Side chains at the interface of a nanobody and an archaeal protein

The target was an HTH crp-type domain-containing protein from Hadesarchaea archaeon, possibly a single domain of it: MVQMLKKERVYRELVWLAERKPSVTQRELASACGVSLNLVNSVVRELKRIGAVAVRPMGLAILNPAKILYAWASQRHLEEDLSLRCAINLPVHEIEKNMPGEVVFTAFSGWRLRVGQAPFDYRTVYVYVRPQALPIVSRLFSTLPRARGEANVFVMAVEDPHLFHRSEHQLAPVGQIFVDIYALPTTPTTDGFLRDILEKNPHLRL

The starting binder was a nanobody of 113 residues: QVQLVESGGGLVQPGRSLRLSCAASGYTISNSVLAWYRQAPGKQRELVASILPGDITRYADSVKGRFTISRDNGKNTVYLQMNSLKPEDTAVYYCNVGLNKYWGQGTQVTVSS

Here is the predicted structure of the unmutated complex.
Amino acid sequence: MVQMLKKERVYRELVWLAERKPSVTQRELASACGVSLNLVNSVVRELKRIGAVAVRPMGLAILNPAKILYAWASQRHLEEDLSLRCAINLPVHEIEKNMPGEVVFTAFSGWRLRVGQAPFDYRTVYVYVRPQALPIVSRLFSTLPRARGEANVFVMAVEDPHLFHRSEHQLAPVGQIFVDIYALPTTPTTDGFLRDILEKNPHLRL
Amino acid sequence: QVQLVESGGGLVQPGRSLRLSCAASGYTISNSVLAWYRQAPGKQRELVASILPGDITRYADSVKGRFTISRDNGKNTVYLQMNSLKPEDTAVYYCNVGLNKYWGQGTQVTVSS
Repeated sequence: MVQMLKKERVYRELVWLAERKPSVTQRELASACGVSLNLVNSVVRELKRIGAVAVRPMGLAILNPAKILYAWASQRHLEEDLSLRCAINLPVHEIEKNMPGEVVFTAFSGWRLRVGQAPFDYRTVYVYVRPQALPIVSRLFSTLPRARGEANVFVMAVEDPHLFHRSEHQLAPVGQIFVDIYALPTTPTTDGFLRDILEKNPHLRL
Repeated sequence: QVQLVESGGGLVQPGRSLRLSCAASGYTISNSVLAWYRQAPGKQRELVASILPGDITRYADSVKGRFTISRDNGKNTVYLQMNSLKPEDTAVYYCNVGLNKYWGQGTQVTVSS
């Protein structure tokens, strides 16, 4: 079972808080992320160095959410979280409809389902599940028409309670969607999605 | 100005049905995440059902098989069909649009003999 880095929870929480809370303490971050205070301190030190946050008497101030997002993106290794890949012979929208309630959509599907439109056609589906739900998804795939060739469905089974807590309506938070697309090979499709995300979330622009 | 107006609540006996409606104005629902939440006295608001673009639906375990969320894009309205109602379904039901962006005022559903 592949596990997402615990420091990604700290980046995820800070990006999530950027429009929601004027400040947060390092103890509050550690609690919200389910990680050690030492880990939070290490990430905060890194982000302070680049001017993304400032340490104030009332807690951290988030000065530049975009710098947090790109610091996170540079460390995102989506391929290391893959637990299952499959070639399903269905249109992407039908693949999405067949997913069980245990999945969280990210990347292209996560963005399209969040905003209702895609800036480009896409052919791959990326979902998160809790590890205990992986057999449910695997059984589902065995009932669907298979294709020969390259996988078009990718499942990440992750021990990250924070990710699922911050996911609403089976959709990953915007920051997660961004960094997951950023981790994919550069194409007009990835660039188009990343541009559309930033256009609709201007607080995340440099 | 966005407005969400819920209707269709009331007092019903256990085992009966109700259909809730939420009419939106100032916001087009066709490409939005739509949801129904409920809040019983003294409890936290909880998700009951959601419908995503592409008509992907999800339900709380407590209502699965009994409730159905749907939408009519032409009427800009989202619905909750509630069958086989139980006393524990008693709550104020809220319409939600845009991933918690807009909320209706709520409609009371009371299931009691």

The site on the target combined helical residues, including E96, K97, L113 and R114, with loop residues, including G116 and the stretch from E168 to L171. The nanobody met it with all three binding loops, CDR1 to CDR3, and with its framework residues Y37 and L47. Numbering here is sequential along each chain and follows no antibody scheme. Every structure and binding outcome described below was predicted by computation, and none was measured.

The first variant carried P53->R in the binder's CDR2, where proline had rested against target L113 and G116. In summary, predicted binding went sharply downward from the starting design. No reliable pose emerged, so there were no new contacts to read. Plausibly the long, charged arginine could not fit where a compact ring had been.

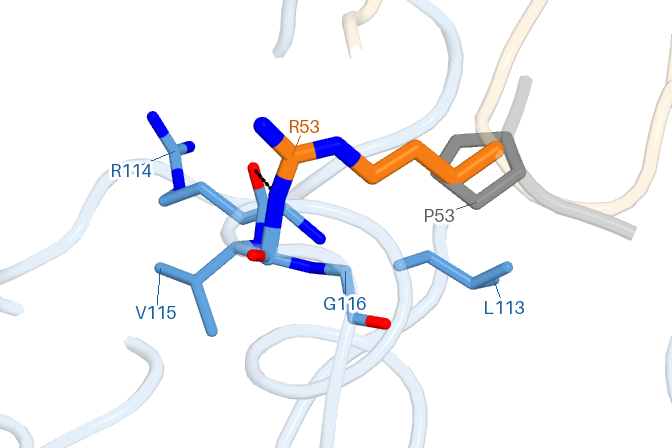
Binder edit P53->R, with the old side chain in gray, the new one in orange, and target L113, R114, V115 and G116 in blue. In every panel, a dashed line is a polar contact in that particular model; the description keeps to bonds found in a majority of the models.

In CDR3, L99->P replaced a leucine that lay against target R114, H169 and L171. Put briefly, the prediction was much worse than for the starting design. The binder could not be placed with confidence. Proline has less reach than leucine and restricts the backbone, so it may have both removed packing and distorted the loop.

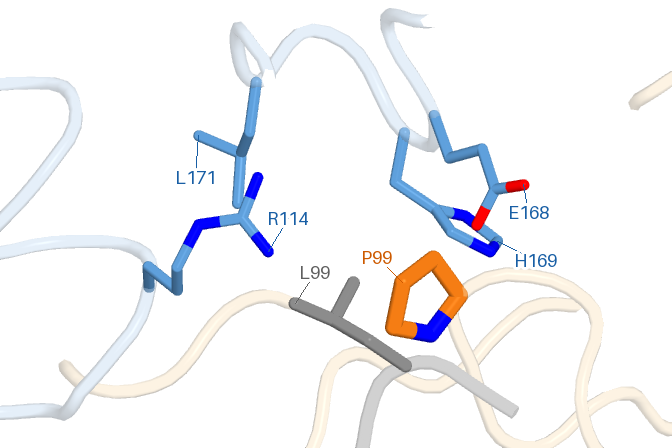
Binder edit L99->P, with target R114, E168, H169 and L171.

The edit P53->Y put an aromatic ring in place of the CDR2 proline that touched target L113 and G116. This form of the binder was predicted to grip far less tightly than the starting design. Its pose was uncertain. Tyrosine and arginine differ in chemistry but are both large, which suggested a shortage of room.

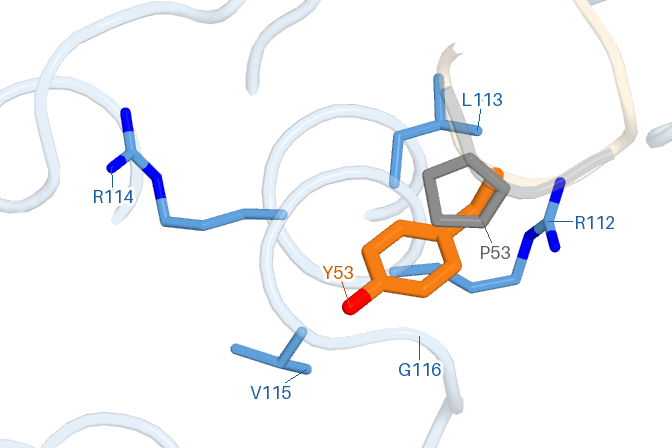
Binder edit P53->Y, with target R112 through G116.

In CDR1, V33->L lengthened a side chain that packed against target H169. The variant's predicted affinity probably sank below that of the starting design. No dependable arrangement of the complex was found. Since both residues are hydrophobic, the likelier difficulty was leucine's extra length or different branching beside the histidine.

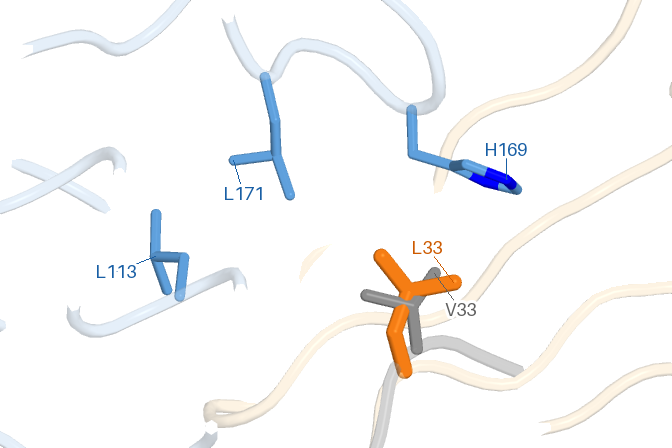
Binder edit V33->L, with target L113, H169 and L171.

Also in CDR1, N31->Y replaced an asparagine that leaned on target G116. The direction of predicted binding was downward, and the starting design remained the best design so far. Without a trustworthy pose, contacts could not explain this, although a large ring might have been hard to accommodate so near the target's backbone.

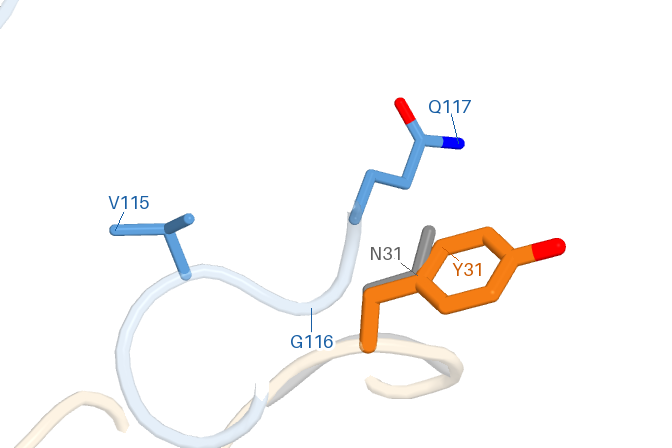
Binder edit N31->Y, with target V115, G116 and Q117.

The edit P53->S exchanged the CDR2 proline beside target L113 and G116 for a small polar residue. In a word, the prediction was neutral, and proline stayed. Serine kept the packing against target L113, made a backbone-to-backbone hydrogen bond with it, and also bonded to the backbones of target L113 and G116. Binder L52 gained contact with target H169. The cost of taking a hydroxyl out of water may have cancelled these gains.

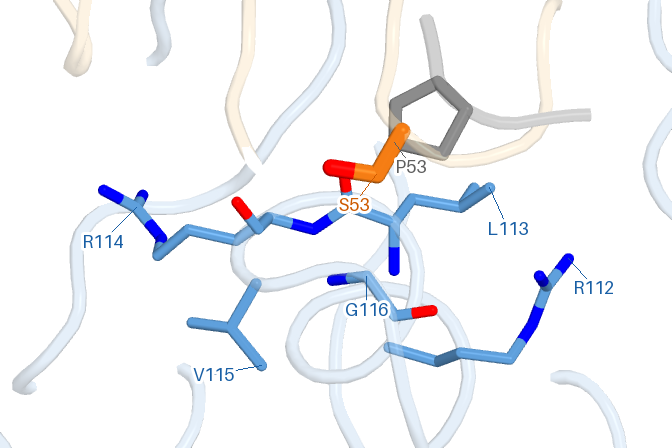
Binder edit P53->S, with target R112 through G116.

The edit A35->P changed a CDR1 alanine that only grazed target H169. This form was expected to hold the target less tightly than the starting design. It yielded no convincing pose. With so little direct contact to lose, the likely cause lay within the nanobody, where proline could have disturbed the backbone supporting the loop.

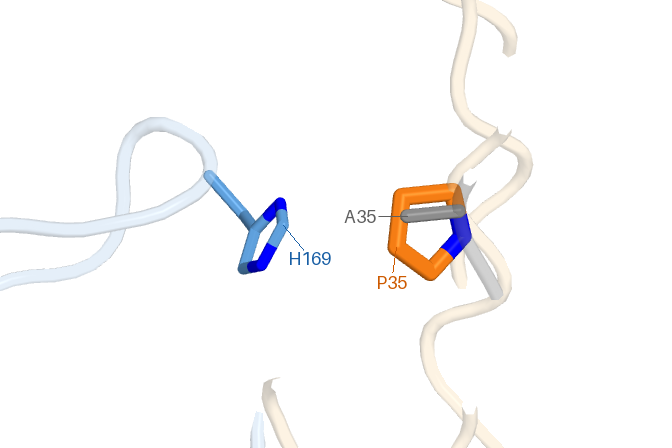
Binder edit A35->P, with target H169.

Back in CDR3, L99->F substituted phenylalanine for the leucine touching target R114, H169 and L171. The variant's computed affinity probably rose above that of the starting design, and it became the best design so far. Binder F99 kept those neighbours and added target E168. Its broad, flat ring seemed to cover this surface more fully, and the edit was carried forward.

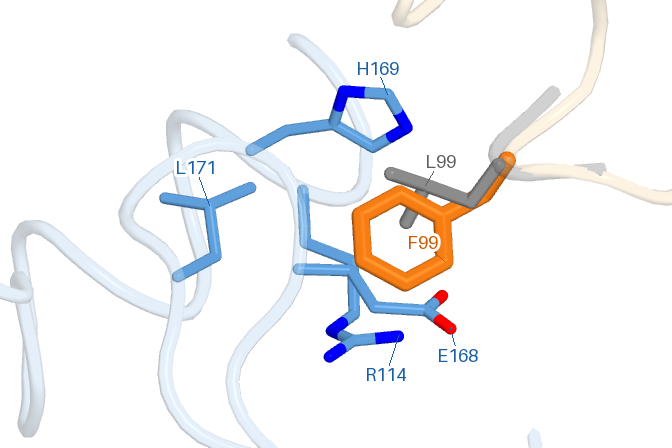
Binder edit L99->F, with target R114, E168, H169 and L171.

Next, F99->D put a short acidic side chain where the ring had met target R114, E168, H169 and L171. Predicted binding moved steeply downward from the best design so far. No secure pose was obtained. Aspartate might have paired with target R114, but presumably the lost nonpolar surface and the like charge of target E168 mattered more.

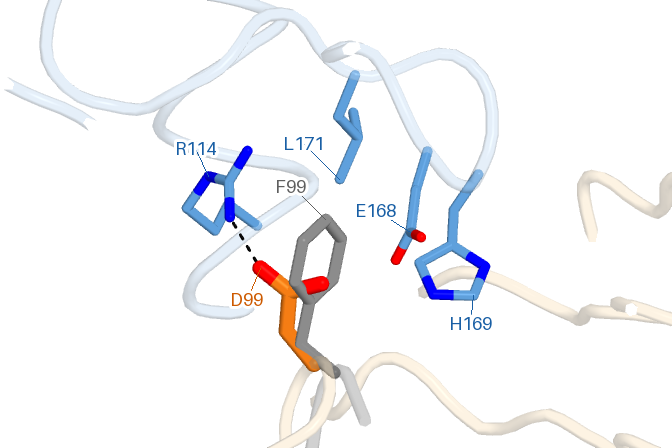
Binder edit F99->D, with target R114, E168, H169 and L171.

One position along in CDR3, N100->L replaced an asparagine that hydrogen-bonded to target E168. The one-word verdict of the prediction, against the best design so far, was worse. Leucine still lay against that glutamate but could not bond to it. A greasy side chain probably screened the charged group from water while offering no polar partner in return.

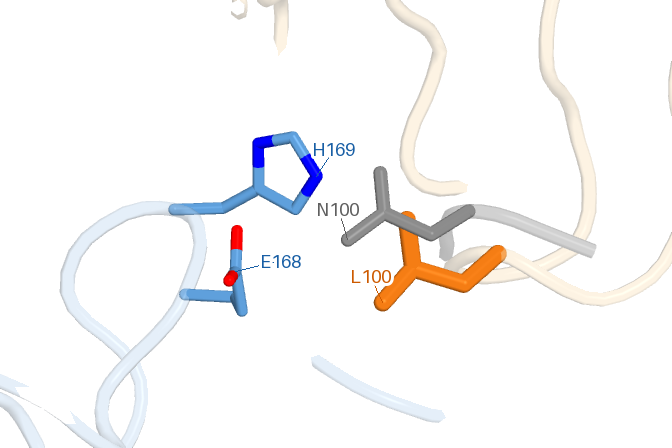
Binder edit N100->L, with target E168 and H169.

The edit N100->S shortened the same CDR3 side chain, the partner of target E168. This form was modelled to grip about as tightly as the best design so far, and it was not adopted. Serine hardly reached the glutamate, while binder R58 gained hydrogen bonds to target Q170 and the backbone of target M99. Either those bonds compensated, or the original bond was worth little provided the position stayed polar.

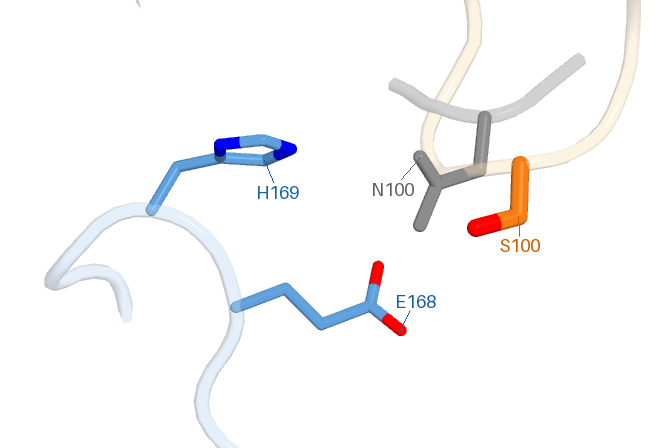
Binder edit N100->S, with target E168 and H169.

In CDR2, I56->Y replaced an isoleucine nestled against target E96, K97 and L113. The variant's modelled affinity probably fell below that of the best design so far. Yet tyrosine retained that packing and added hydrogen bonds to the backbones of target H93 and K97. The contacts did not explain the loss, a reminder that extra hydrogen bonds need not improve a design.

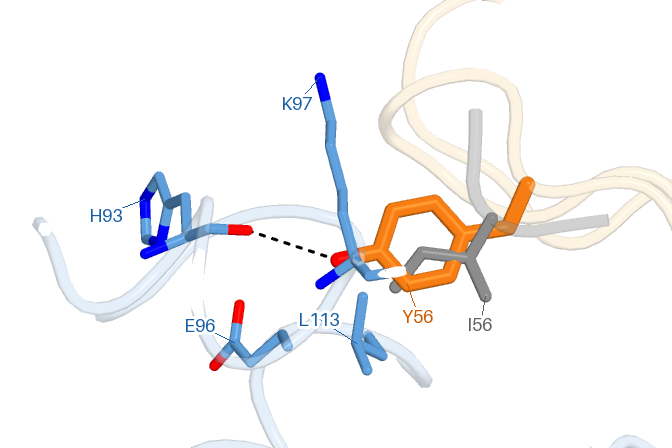
Binder edit I56->Y, with target H93, E96, K97 and L113.

The edit P53->A traded the CDR2 proline against target L113 and G116 for alanine. In summary, predicted binding went upward, and A53 joined F99 in the best design so far. Alanine packed against target L113 and made a backbone-to-backbone hydrogen bond with it, while binder R58 bonded to target Q170 and the backbone of target M99. Unlike proline, alanine has a backbone NH to donate, and it probably supplied this without serine's cost of burying a hydroxyl.

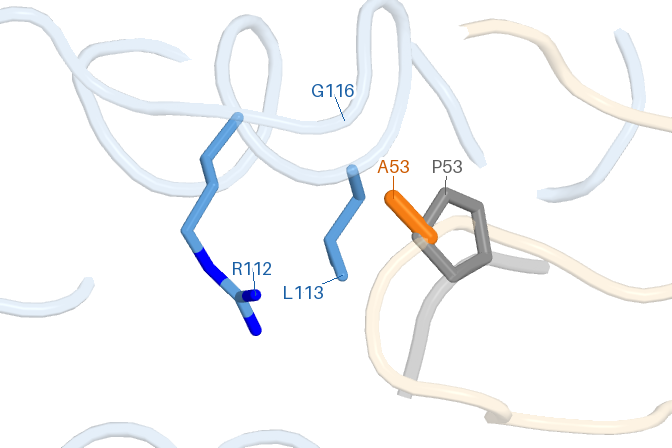
Binder edit P53->A, with target R112, L113 and G116.

Next door in CDR2, G54->R replaced a glycine that just brushed target K97 and R112. Summed up, the prediction was far worse than for the best design so far. The binder had no well-defined placement. Arginine may have been crowded or repelled by those positive neighbours, or the loop may have needed a backbone shape that glycine adopts easily.

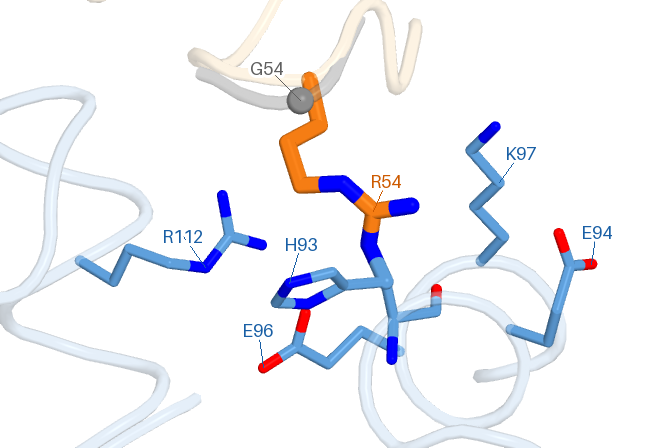
Binder edit G54->R, with target H93, E94, E96, K97 and R112.

The edit S50->G removed a small CDR2 side chain that sat against target H169. This form was predicted to grip less tightly than the best design so far. Glycine made no lasting contact with the target, although binder Y37 gained a hydrogen bond to that histidine and binder L52 packed against it. These gains apparently did not offset the lost serine contact or a looser backbone.

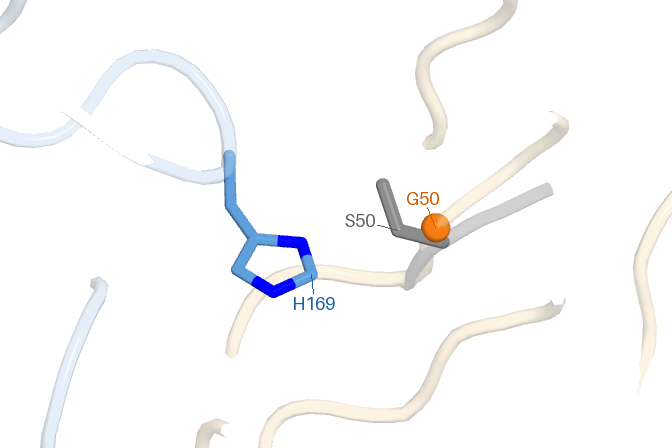
Binder edit S50->G, with target H169.

In CDR3, F99->A left a methyl group where the ring had contacted target R114, E168, H169 and L171. The variant's predicted affinity probably sank far below that of the best design so far. Alanine only skimmed target R114 and H169, though binder L52 gained packing and binder N100 a hydrogen bond with that histidine. Together with the proline and aspartate results, this implied a need for hydrophobic bulk.

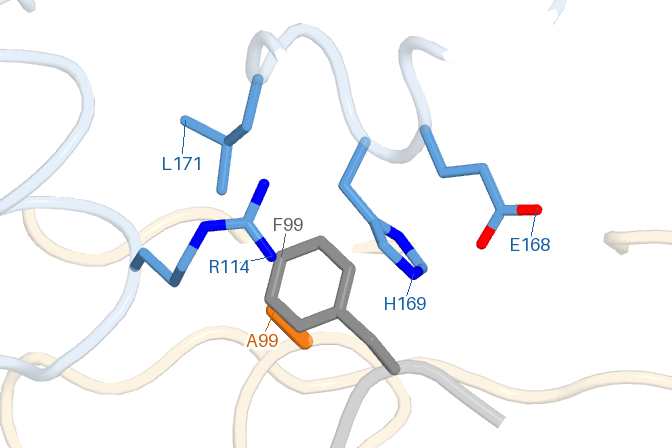
Binder edit F99->A, with target R114, E168, H169 and L171.

The edit A53->Y enlarged the CDR2 alanine that packed against target L113 and bonded to its backbone. The direction of computed binding, relative to the best design so far, was sharply downward. As with the earlier tyrosine here, no credible pose appeared. Tyrosine also has a backbone NH, so that feature apparently helped only when the side chain was small enough to fit.

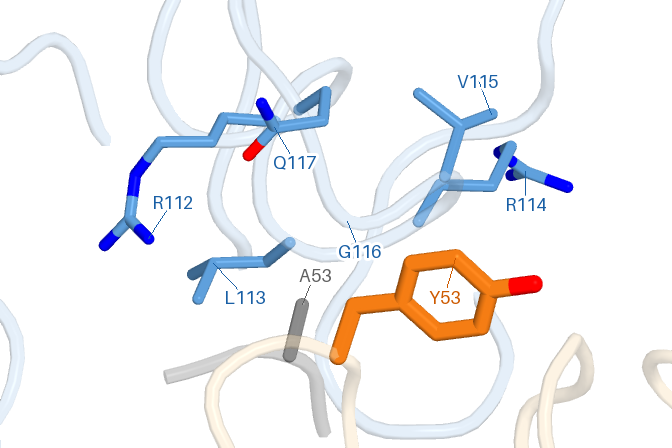
Binder edit A53->Y, with target R112 through Q117.

In CDR3, N100->D swapped the amide that hydrogen-bonded to target E168 for an acid of similar shape. In a word, the prediction was better than for the best design so far, and the edit was kept. Aspartate gave up that bond and formed a salt bridge with target R20. Although an acid near a glutamate risks repulsion, pairing with the arginine likely more than repaid the exchange.

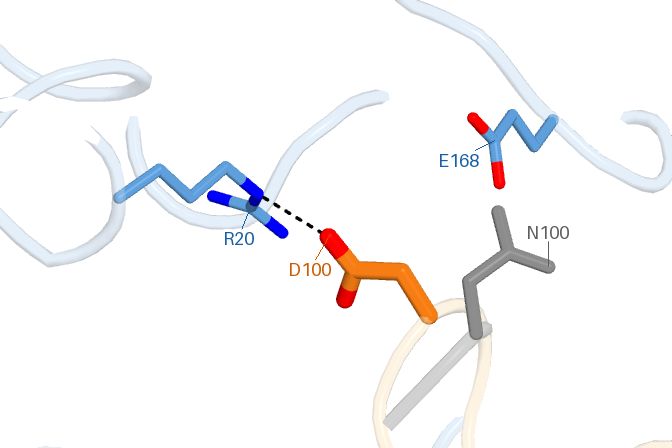
Binder edit N100->D, with target R20 and E168.

The best design overall combined P53->A, L99->F and N100->D. It was predicted to bind far better than the starting design, with moderate confidence in the modelled interface.

Its sequence was: QVQLVESGGGLVQPGRSLRLSCAASGYTISNSVLAWYRQAPGKQRELVASILAGDITRYADSVKGRFTISRDNGKNTVYLQMNSLKPEDTAVYYCNVGFDKYWGQGTQVTVSS

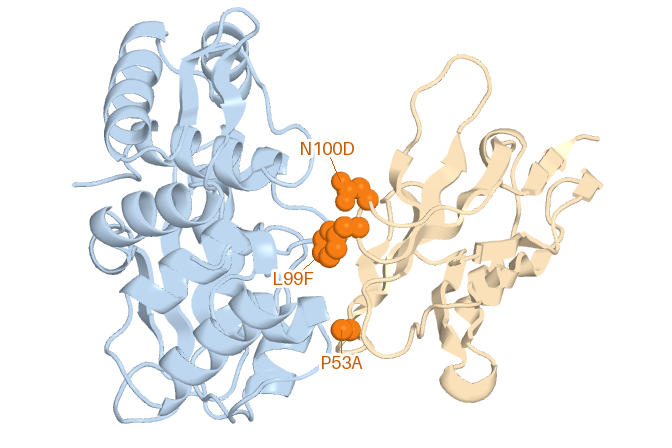
The whole final complex, with the target in pale blue, the binder in pale orange, and the side chains that differ from the start as orange spheres.

For this target, the predictions favored an interface carried mainly by CDR2 and CDR3. Binder position 99 called for a large hydrophobic side chain, with phenylalanine the best of those tried against target R114, E168 and H169. Binder position 100 preferred a polar residue, above all an aspartate able to reach target R20. Binder position 53 called for a small residue, and did best with alanine bonded backbone to backbone with target L113.

Around these, the predictions favored keeping the binder's compact V33 and S50 against target H169, its aliphatic I56 against target E96, K97 and L113, and its N31 and G54, though each was compared with just one alternative. Binder L47 and L52 added nonpolar packing and binder R58 bonded to target Q170, but these were never edited. The changes to avoid in the binder were larger side chains at 31, 33, 53, 54 and 56, proline at 35 or 99, glycine at 50, a small or acidic residue at 99, and a greasy one at 100.